The starting design is a 67-residue helical minibinder that lies against a VOC domain-containing protein from a Chloroflexota bacterium.

Target: MGINVTGINHVIVAVEDLEAGIETFGQTWGLELDHRSEIPEMGINAAYFNVGDAVLELVTPYDDSESNLLRKQLDRRGEGLYMFCVRVDDMAAAIADLRAKGCTVTDPIVTDEVQEAFVSPRNAHGVRMQLLQRLK

Starting design: MTLAEQVLRAFQDFEAEAPPEDLDDLGVALMRVVFRSGHPKPPEVLIEAGRANPRLREPVARHIPFN

The predicted pose of the binder on its target:
């Protein structure tokens, strides 16, 4: 049994200005804004758009502190794709298969609703890949 | 396994092979998982994991005080 990707769960895009990002994706691209959140403890403000069965998440730094990691990401790489999460139907099989193929993959984090794992960007052409399995 | 232990294990899987920027990014990603987990006290999970592995503290400590 190998990895079986069943869909895109979410895509995270880093933006300098959350309001500008909301205007771009909500008005220019016509996506439906689902909700916003402020998460000061993580240093981010976010906006969430439904795109079919997937979610586009825009994130911006909560503050301009040089210690804010999202601020540092924007300074280093600019705006753009931050993370790409795919759904899998069997997390254990996915992790084992990716490891057998030479990828660095975390053990899963298991919560009541999901399992999540992360893949080294070195194994995805620099893309931060996340795996997610929904637990009913 | 507790959520803190799971976070610690996930971080350790990268630690030996990843450059510093990738470890910082993983730290943020794990922090996000913890805050979305439904746990009643997410900062305490991250503090516990970061005390067990000081390298994890760097991306987390900017937002979660360690004493």
């Amino acid at each position: 049994m190998g990895i079986n990707v069943t869909g895109i769960n979410h895509v995270i895009v880093a933006v300098e200005d959350l309001e500008a990002g909301i205007e771009t994706f909500g008005q220019t691209w016509g996506l439906e804004l689902d909700h916003r959140s402020e998460i000061p403890e993580m240093g981010i403000n976010a906006a969430y758009f439904n795109v079919g069965d997937a979610v586009l998440e825009l994130v911006t730094p909560y503050d301009d502190s040089e210690s804010n990691l999202l601020r540092k990401q924007l300074d280093r790489r600019g705006e753009g794709l931050y993370m790409f999460c795919v759904r899998v139907d069997d997390m254990a099989a996915a992790i084992a298969d990716l490891r057998a193929k030479g990828c660095t993959v975390t053990d899963p984090i298991v919560t009541d609703e999901v399992q999540e794992a992360f893949v080294s960007p070195r194994n995805a052409h620099g893309v931060r890949m996340q795996l997610l399995q929904r637990l009913k | 396994m507790t959520l803190a232990e799971q976070v610690l294990r996930a971080f350790q899987d990268f630690e030996a092979e990843a450059p510093p920027e990738d470890l910082d990014d993983l730290g943020v990603a794990l922090m996000r998982v913890v805050f979305r987990s439904g746990h009643p006290k997410p900062p305490e999970v991250l503090i516990e994991a970061g005390r067990a592995n000081p390298r994890l503290r760097e991306p987390v400590a900017r937002h979660i005080p360690f004493n």

Binder helix 1 runs along the target's Thr104 to Val110 loop, and helix 4 reaches target Met42 and Ser67. Helix 2 covers target Phe118, with binder Asp25 pairing with target Arg128, and binder Arg32 and Arg36 with target Glu57.

All structures and effects on binding come from a computer model's assessment of the interface, and none is measured. Each trial mutates the parent sequence, meaning the best design so far.

## Trial 1

What does Glu21Arg + Asp25Glu + Arg36Tyr do?

Result: It is predicted to impair binding severely. The binder can no longer be placed reliably, so its new contacts are unknown. Arg36's salt bridge to target Glu57 is necessarily lost, and Arg21 may repel target Arg76, but neither effect is isolated.

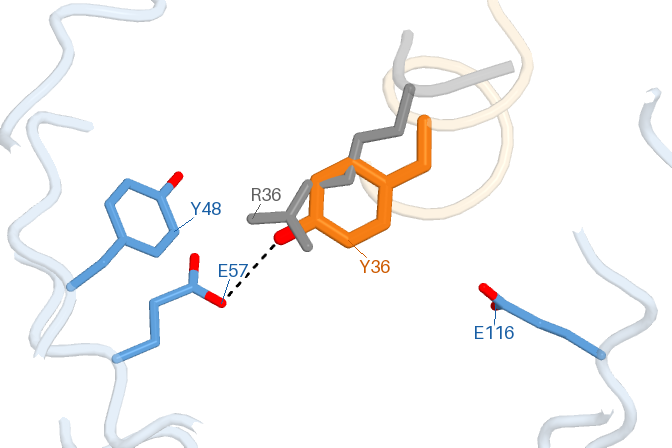
Arg36Tyr, with the old side chain gray, the new one orange, and target Tyr48, Glu57 and Glu116 blue. Throughout, dashed lines are the polar contacts of just the one model drawn; a bond that most other predictions lack is treated as absent in the text.

## Trial 2

How does Phe14Leu fare in helix 1?

Result: The design is more likely to bind, by the model, and becomes the parent sequence. Leucine still touches target Thr104, Thr106 and Ser120, giving up Phe118 and Val119. The smaller side chain may let the binder resettle, since its Asp24 and Asp25 gain salt bridges to target Lys72 and Arg77.

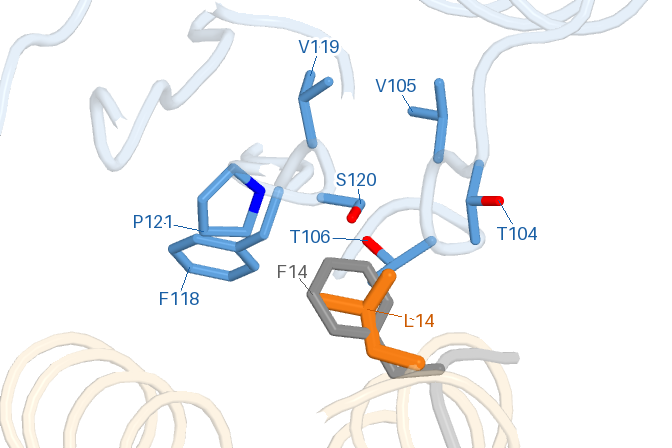
Phe14Leu beside target Thr104, Thr106, Phe118 and Ser120.

## Trial 3

Does shortening an acid with Glu21Asp matter?

Result: Predicted binding is about the same, so Glu21 stays. Both acids rest against target Arg76, and aspartate adds salt bridges to it and Arg77 without evident benefit.

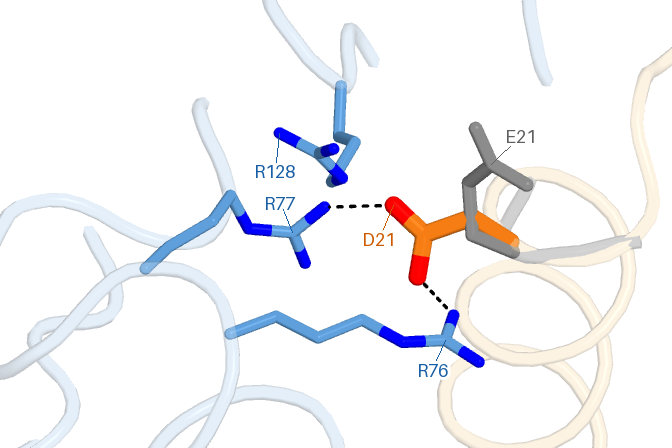
Glu21Asp near target Arg76, Arg77 and Arg128.

## Trial 4

What follows when Asp13Gln removes a charge?

Result: The mutation is predicted to improve binding and is kept. Aspartate sits near another acid, target Asp107. Glutamine preserves the hydrogen bond to that residue's backbone and adds one to its side chain, probably turning repulsion into attraction.

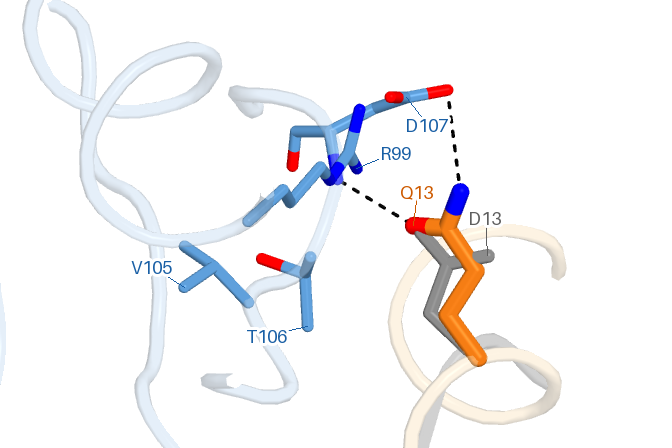
Asp13Gln with target Thr106 and Asp107.

## Trial 5

What comes of Ala61Ser in helix 4?

Result: Binding is predicted to improve, and serine joins the parent sequence. Neither side chain touches the target consistently, so direct contacts offer no explanation, though nearby binder Arg62 and His63 gain contact with target Leu69 and Met42, respectively.

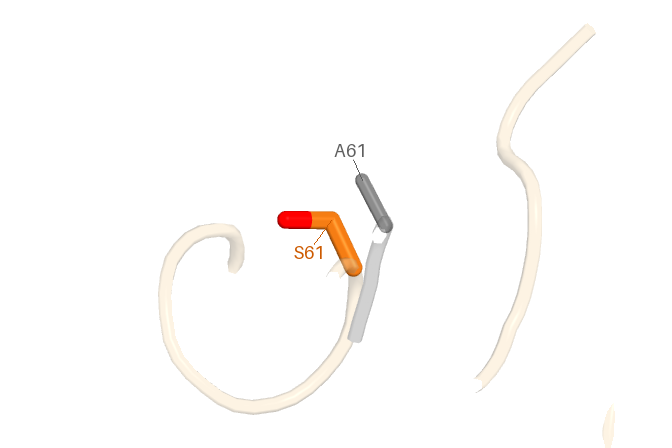
Ala61Ser, with no target residue close enough to draw.

## Trial 6

How does the larger ring of His63Tyr fare?

Result: Predicted binding hardly changes, and His63 stays. Tyrosine trades contact with target Glu41 for packing and a backbone hydrogen bond at Leu69. Binder Asp25 meanwhile loses a salt bridge to target Arg76, which may offset the gain.

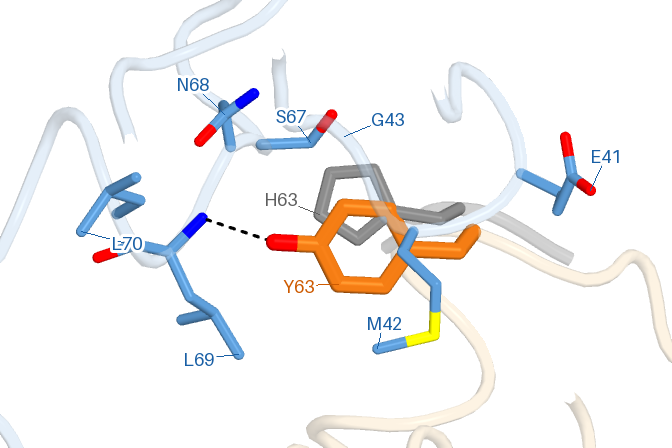
His63Tyr among target Glu41, Met42, Asn68 and Leu69.

## Trial 7

What if Arg62Glu reverses a charge?

Result: By the model, the design is less likely to bind, so Arg62 remains. Arginine lies against target Ser67 and Leu69, despite the like charge of Lys72 nearby. Glutamate gains a hydrogen bond to target Ser65 but leaves Leu69, suggesting that packing here outweighs the charge mismatch.

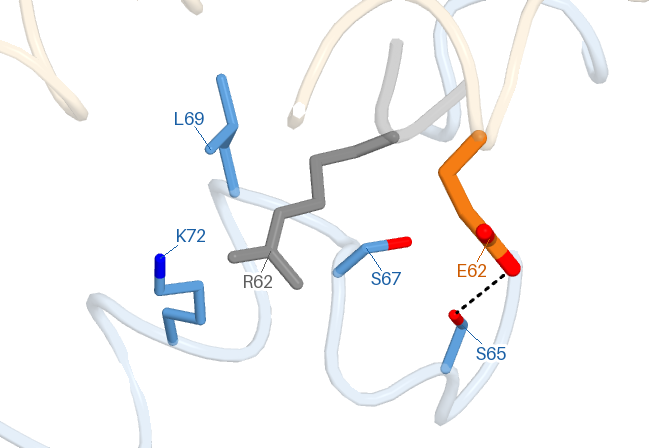
Arg62Glu near target Ser65, Ser67, Leu69 and Lys72.

## Trial 8

What is the effect of Glu17Ser?

Result: It is predicted to leave binding much as it is, and is not kept. Glutamate hydrogen-bonds to target Thr104 and Ser120, whereas serine only grazes them, so those bonds seem to contribute little.

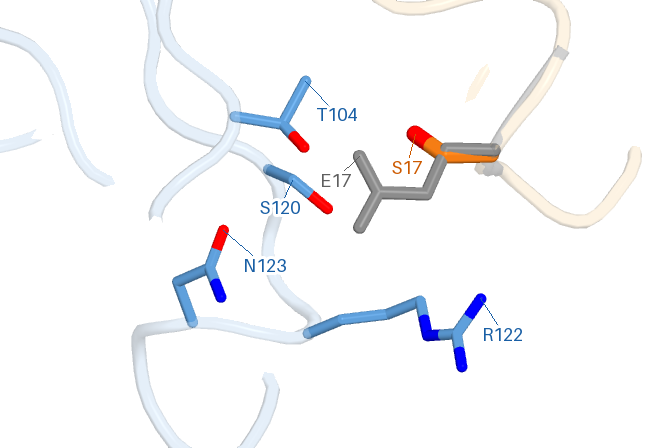
Glu17Ser beside target Thr104, Ser120 and Arg122.

## Trial 9

Does Pro20Asp in helix 2 make a difference?

Result: The model finds binding about equally likely, and Pro20 stays. Neither residue makes lasting contact with the target.

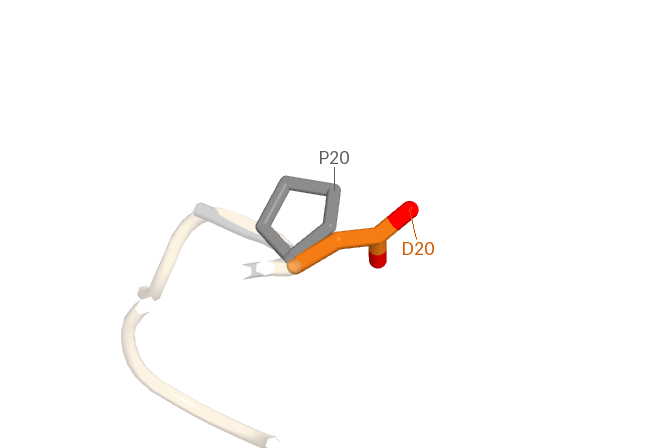
Pro20Asp, with no target residue within drawing distance.

## Trial 10

How does Leu14Met + Glu21Gln + Met31Gln + Pro59Tyr turn out?

Result: The design is far less likely to bind, by the model, and is dropped. Met14, Gln31 and Tyr59 add packing against target Val119, Met42 and Leu69, respectively. However, Gln21 lets go of target Arg76, as does binder Asp25. Losing that arginine may be costly, but no mutation can be blamed alone.

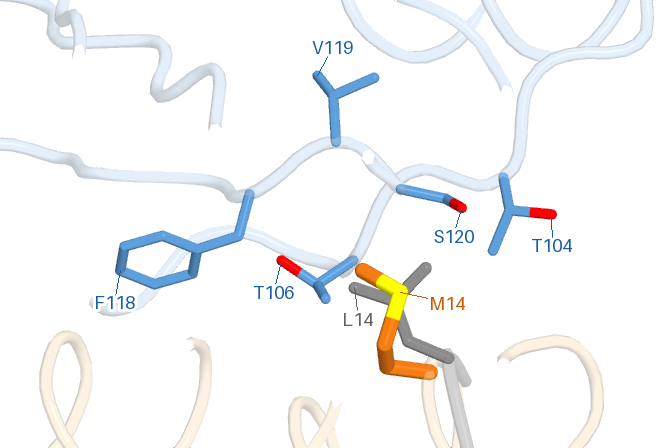
Leu14Met with target Thr106, Phe118 and Val119.

## Trial 11

What about Gln6Leu + Leu14Met + Ser37Leu?

Result: The set is predicted to impair binding greatly and is discarded. No dependable bound arrangement emerges. Leucine cannot reproduce Gln6's hydrogen bond to the backbone of target Val110, and Leu37 might crowd target Thr111. Met14, shared with the previous trial, is also a suspect.

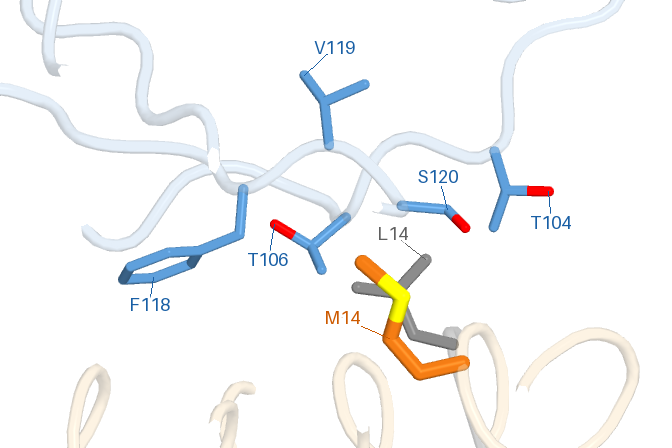
Leu14Met near target Thr104, Phe118 and Ser120.

## Trial 12

What does Pro19Asp + Asp25Ala + Pro59Val bring?

Result: Together they are predicted to improve binding, and all are carried forward. Asp19 makes a new salt bridge to target Arg77, and Val59 settles against target Leu69, which proline only brushes. Ala25 gives up salt bridges to target Arg76 and Arg128 but still touches Tyr82 and Arg128. Binder Glu21 now pairs with target Arg76, perhaps compensating.

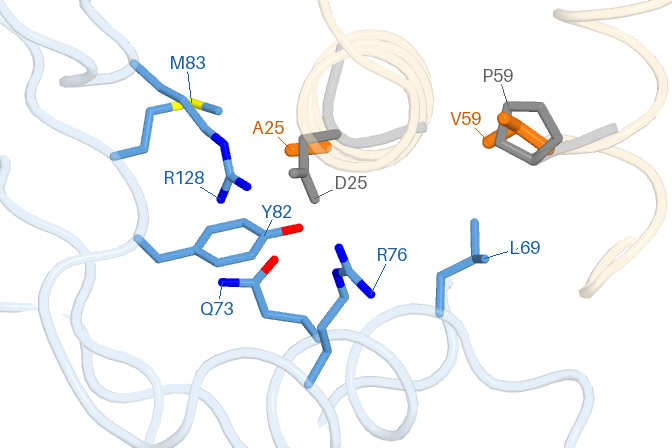
Asp25Ala and Pro59Val with target Leu69, Arg76, Tyr82 and Arg128.

## Trial 13

How does Glu17Asp + Ala25Glu + His63Tyr compare?

Result: Predicted binding stays level, and the parent sequence stands. Asp17 gains a salt bridge to target Arg122, while Glu25 and Tyr63 add hydrogen bonds to target Tyr82 and the Leu69 backbone. Losses elsewhere, including binder Asp24's bridge to target Lys72, may cancel these.

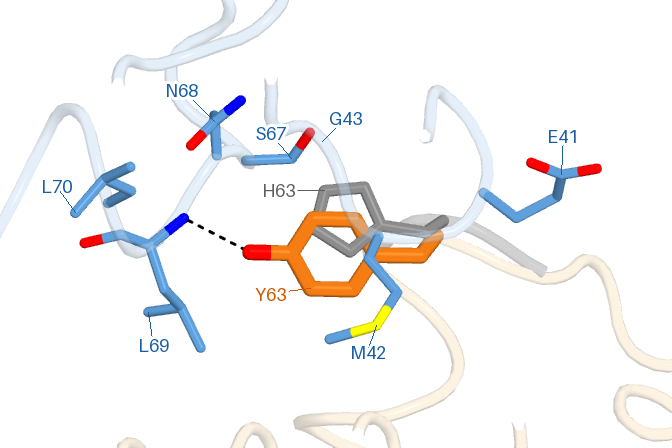
His63Tyr beside target Met42, Gly43, Asn68 and Leu69.

## Trial 14

What happens with Glu21Tyr + Asp22Leu + Arg36Leu?

Result: Binding becomes much less likely, by the model, and none is kept. Each mutation removes salt bridges: Glu21's to target Arg76 and Arg77, Asp22's to target Arg128, and Arg36's to target Glu57. Tyr21 and Leu22 still touch the target, but packing apparently cannot replace the paired charges.

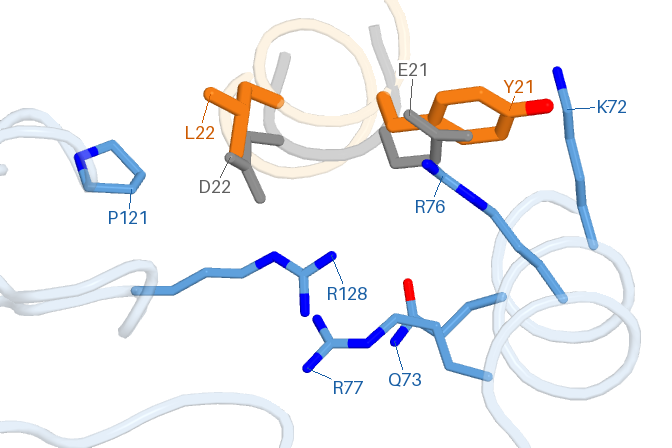
Glu21Tyr and Asp22Leu near target Arg76, Arg77, Pro121 and Arg128.

## Trial 15

Where does Ala18Leu + Arg32Glu + Pro43Lys + His63Tyr lead?

Result: The combination is predicted to improve binding and becomes the parent sequence. Leu18 newly reaches target Pro121, Tyr63 hydrogen-bonds to the target's Leu69 backbone, and Lys43 has no stable partner. Glu32 keeps contact with target Met42 but replaces a salt bridge to Glu57 with a like-charge encounter. The other mutations may outweigh that cost, although His63Tyr alone is neutral in trial 6.

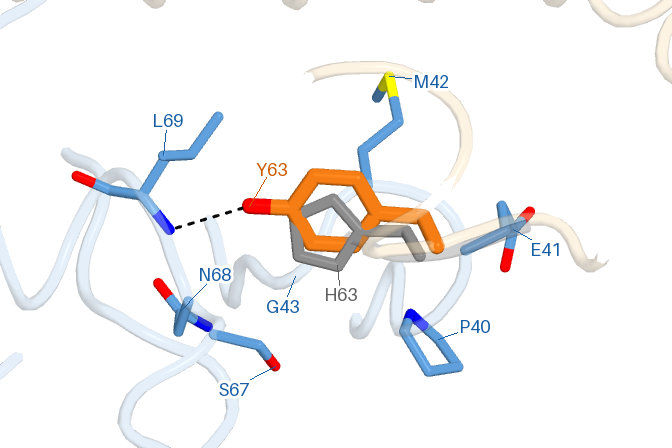
His63Tyr with target Glu41, Met42, Gly43 and Leu69.

## Trial 16

What results from Leu14Ala + Glu17Lys + Arg62Glu + Tyr63Gln?

Result: These mutations are predicted to impair binding sharply and are dropped. Ala14 loses nearly all of leucine's packing, Lys17 loses the hydrogen bonds to target Thr104 and Ser120, and Gln63 shifts its hydrogen bond from the backbone of target Leu69 to that of Gly43. Glu62's new salt bridge to target Lys72 apparently cannot compensate.

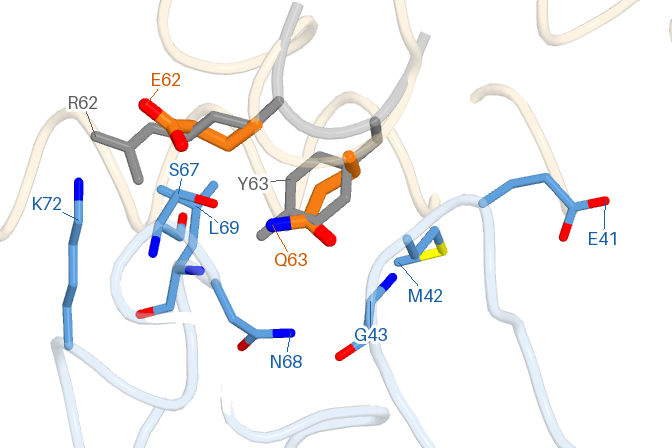
Tyr63Gln and Arg62Glu among target Met42, Gly43, Leu69 and Lys72.

## Trial 17

What does Leu3Met do in helix 1?

Result: Binding is predicted to be essentially unchanged, so Leu3 stays. Leucine only skims target Ile109, and methionine likewise skims Val110 and Thr111, suggesting a peripheral position.

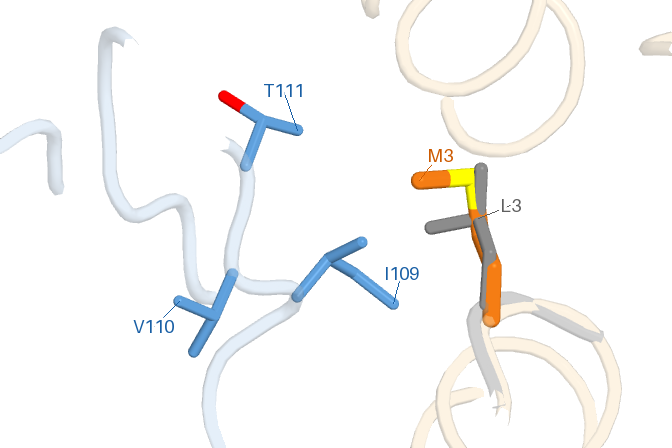
Leu3Met near target Ile109, Val110 and Thr111.

## What the target wants

The best design comes from trial 15 and is far more likely to bind than the start, by the model. It carries Asp13Gln + Phe14Leu + Ala18Leu + Pro19Asp + Asp25Ala + Arg32Glu + Pro43Lys + Pro59Val + Ala61Ser + His63Tyr.

Final design: MTLAEQVLRAFQQLEAELDPEDLDALGVALMEVVFRSGHPKPKEVLIEAGRANPRLREVVSRYIPFN

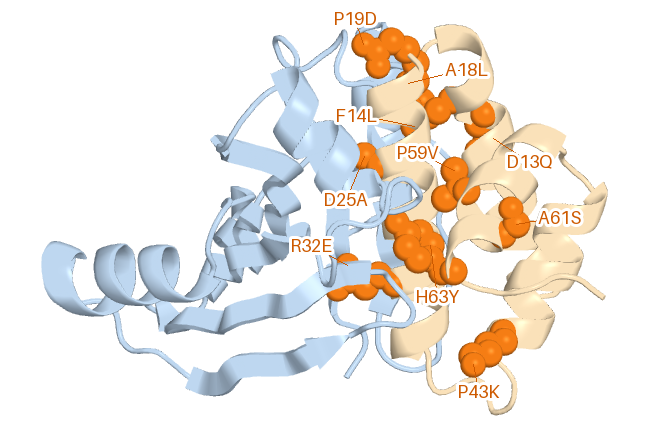
The final complex, with the target pale blue, the binder pale orange and side chains that differ from the start as orange spheres.

On the evidence of single mutations, the predictions favor a neutral hydrogen-bonding side chain at binder position 13 beside target Asp107, leucine at 14 against target Thr104 and Thr106, serine at 61, and arginine over glutamate at 62.

Combined mutations and modelled contacts suggest the rest. Acids at binder positions 19, 21 and 22 suit target Arg76, Arg77 and Arg128. Nonpolar side chains at 26, 29, 30 and 33 cover target Phe118, while Leu18 and Val59 meet target Pro121 and Leu69, and rings at 35 and 63 lie against target Glu41 and Met42.

The predictions disfavor sets that remove the acids at binder positions 21 and 22, replace Gln6 or Arg36, or put alanine or methionine at 14, though none of these is tested alone. Simply adding a salt bridge or hydrogen bond does not reliably improve predicted binding.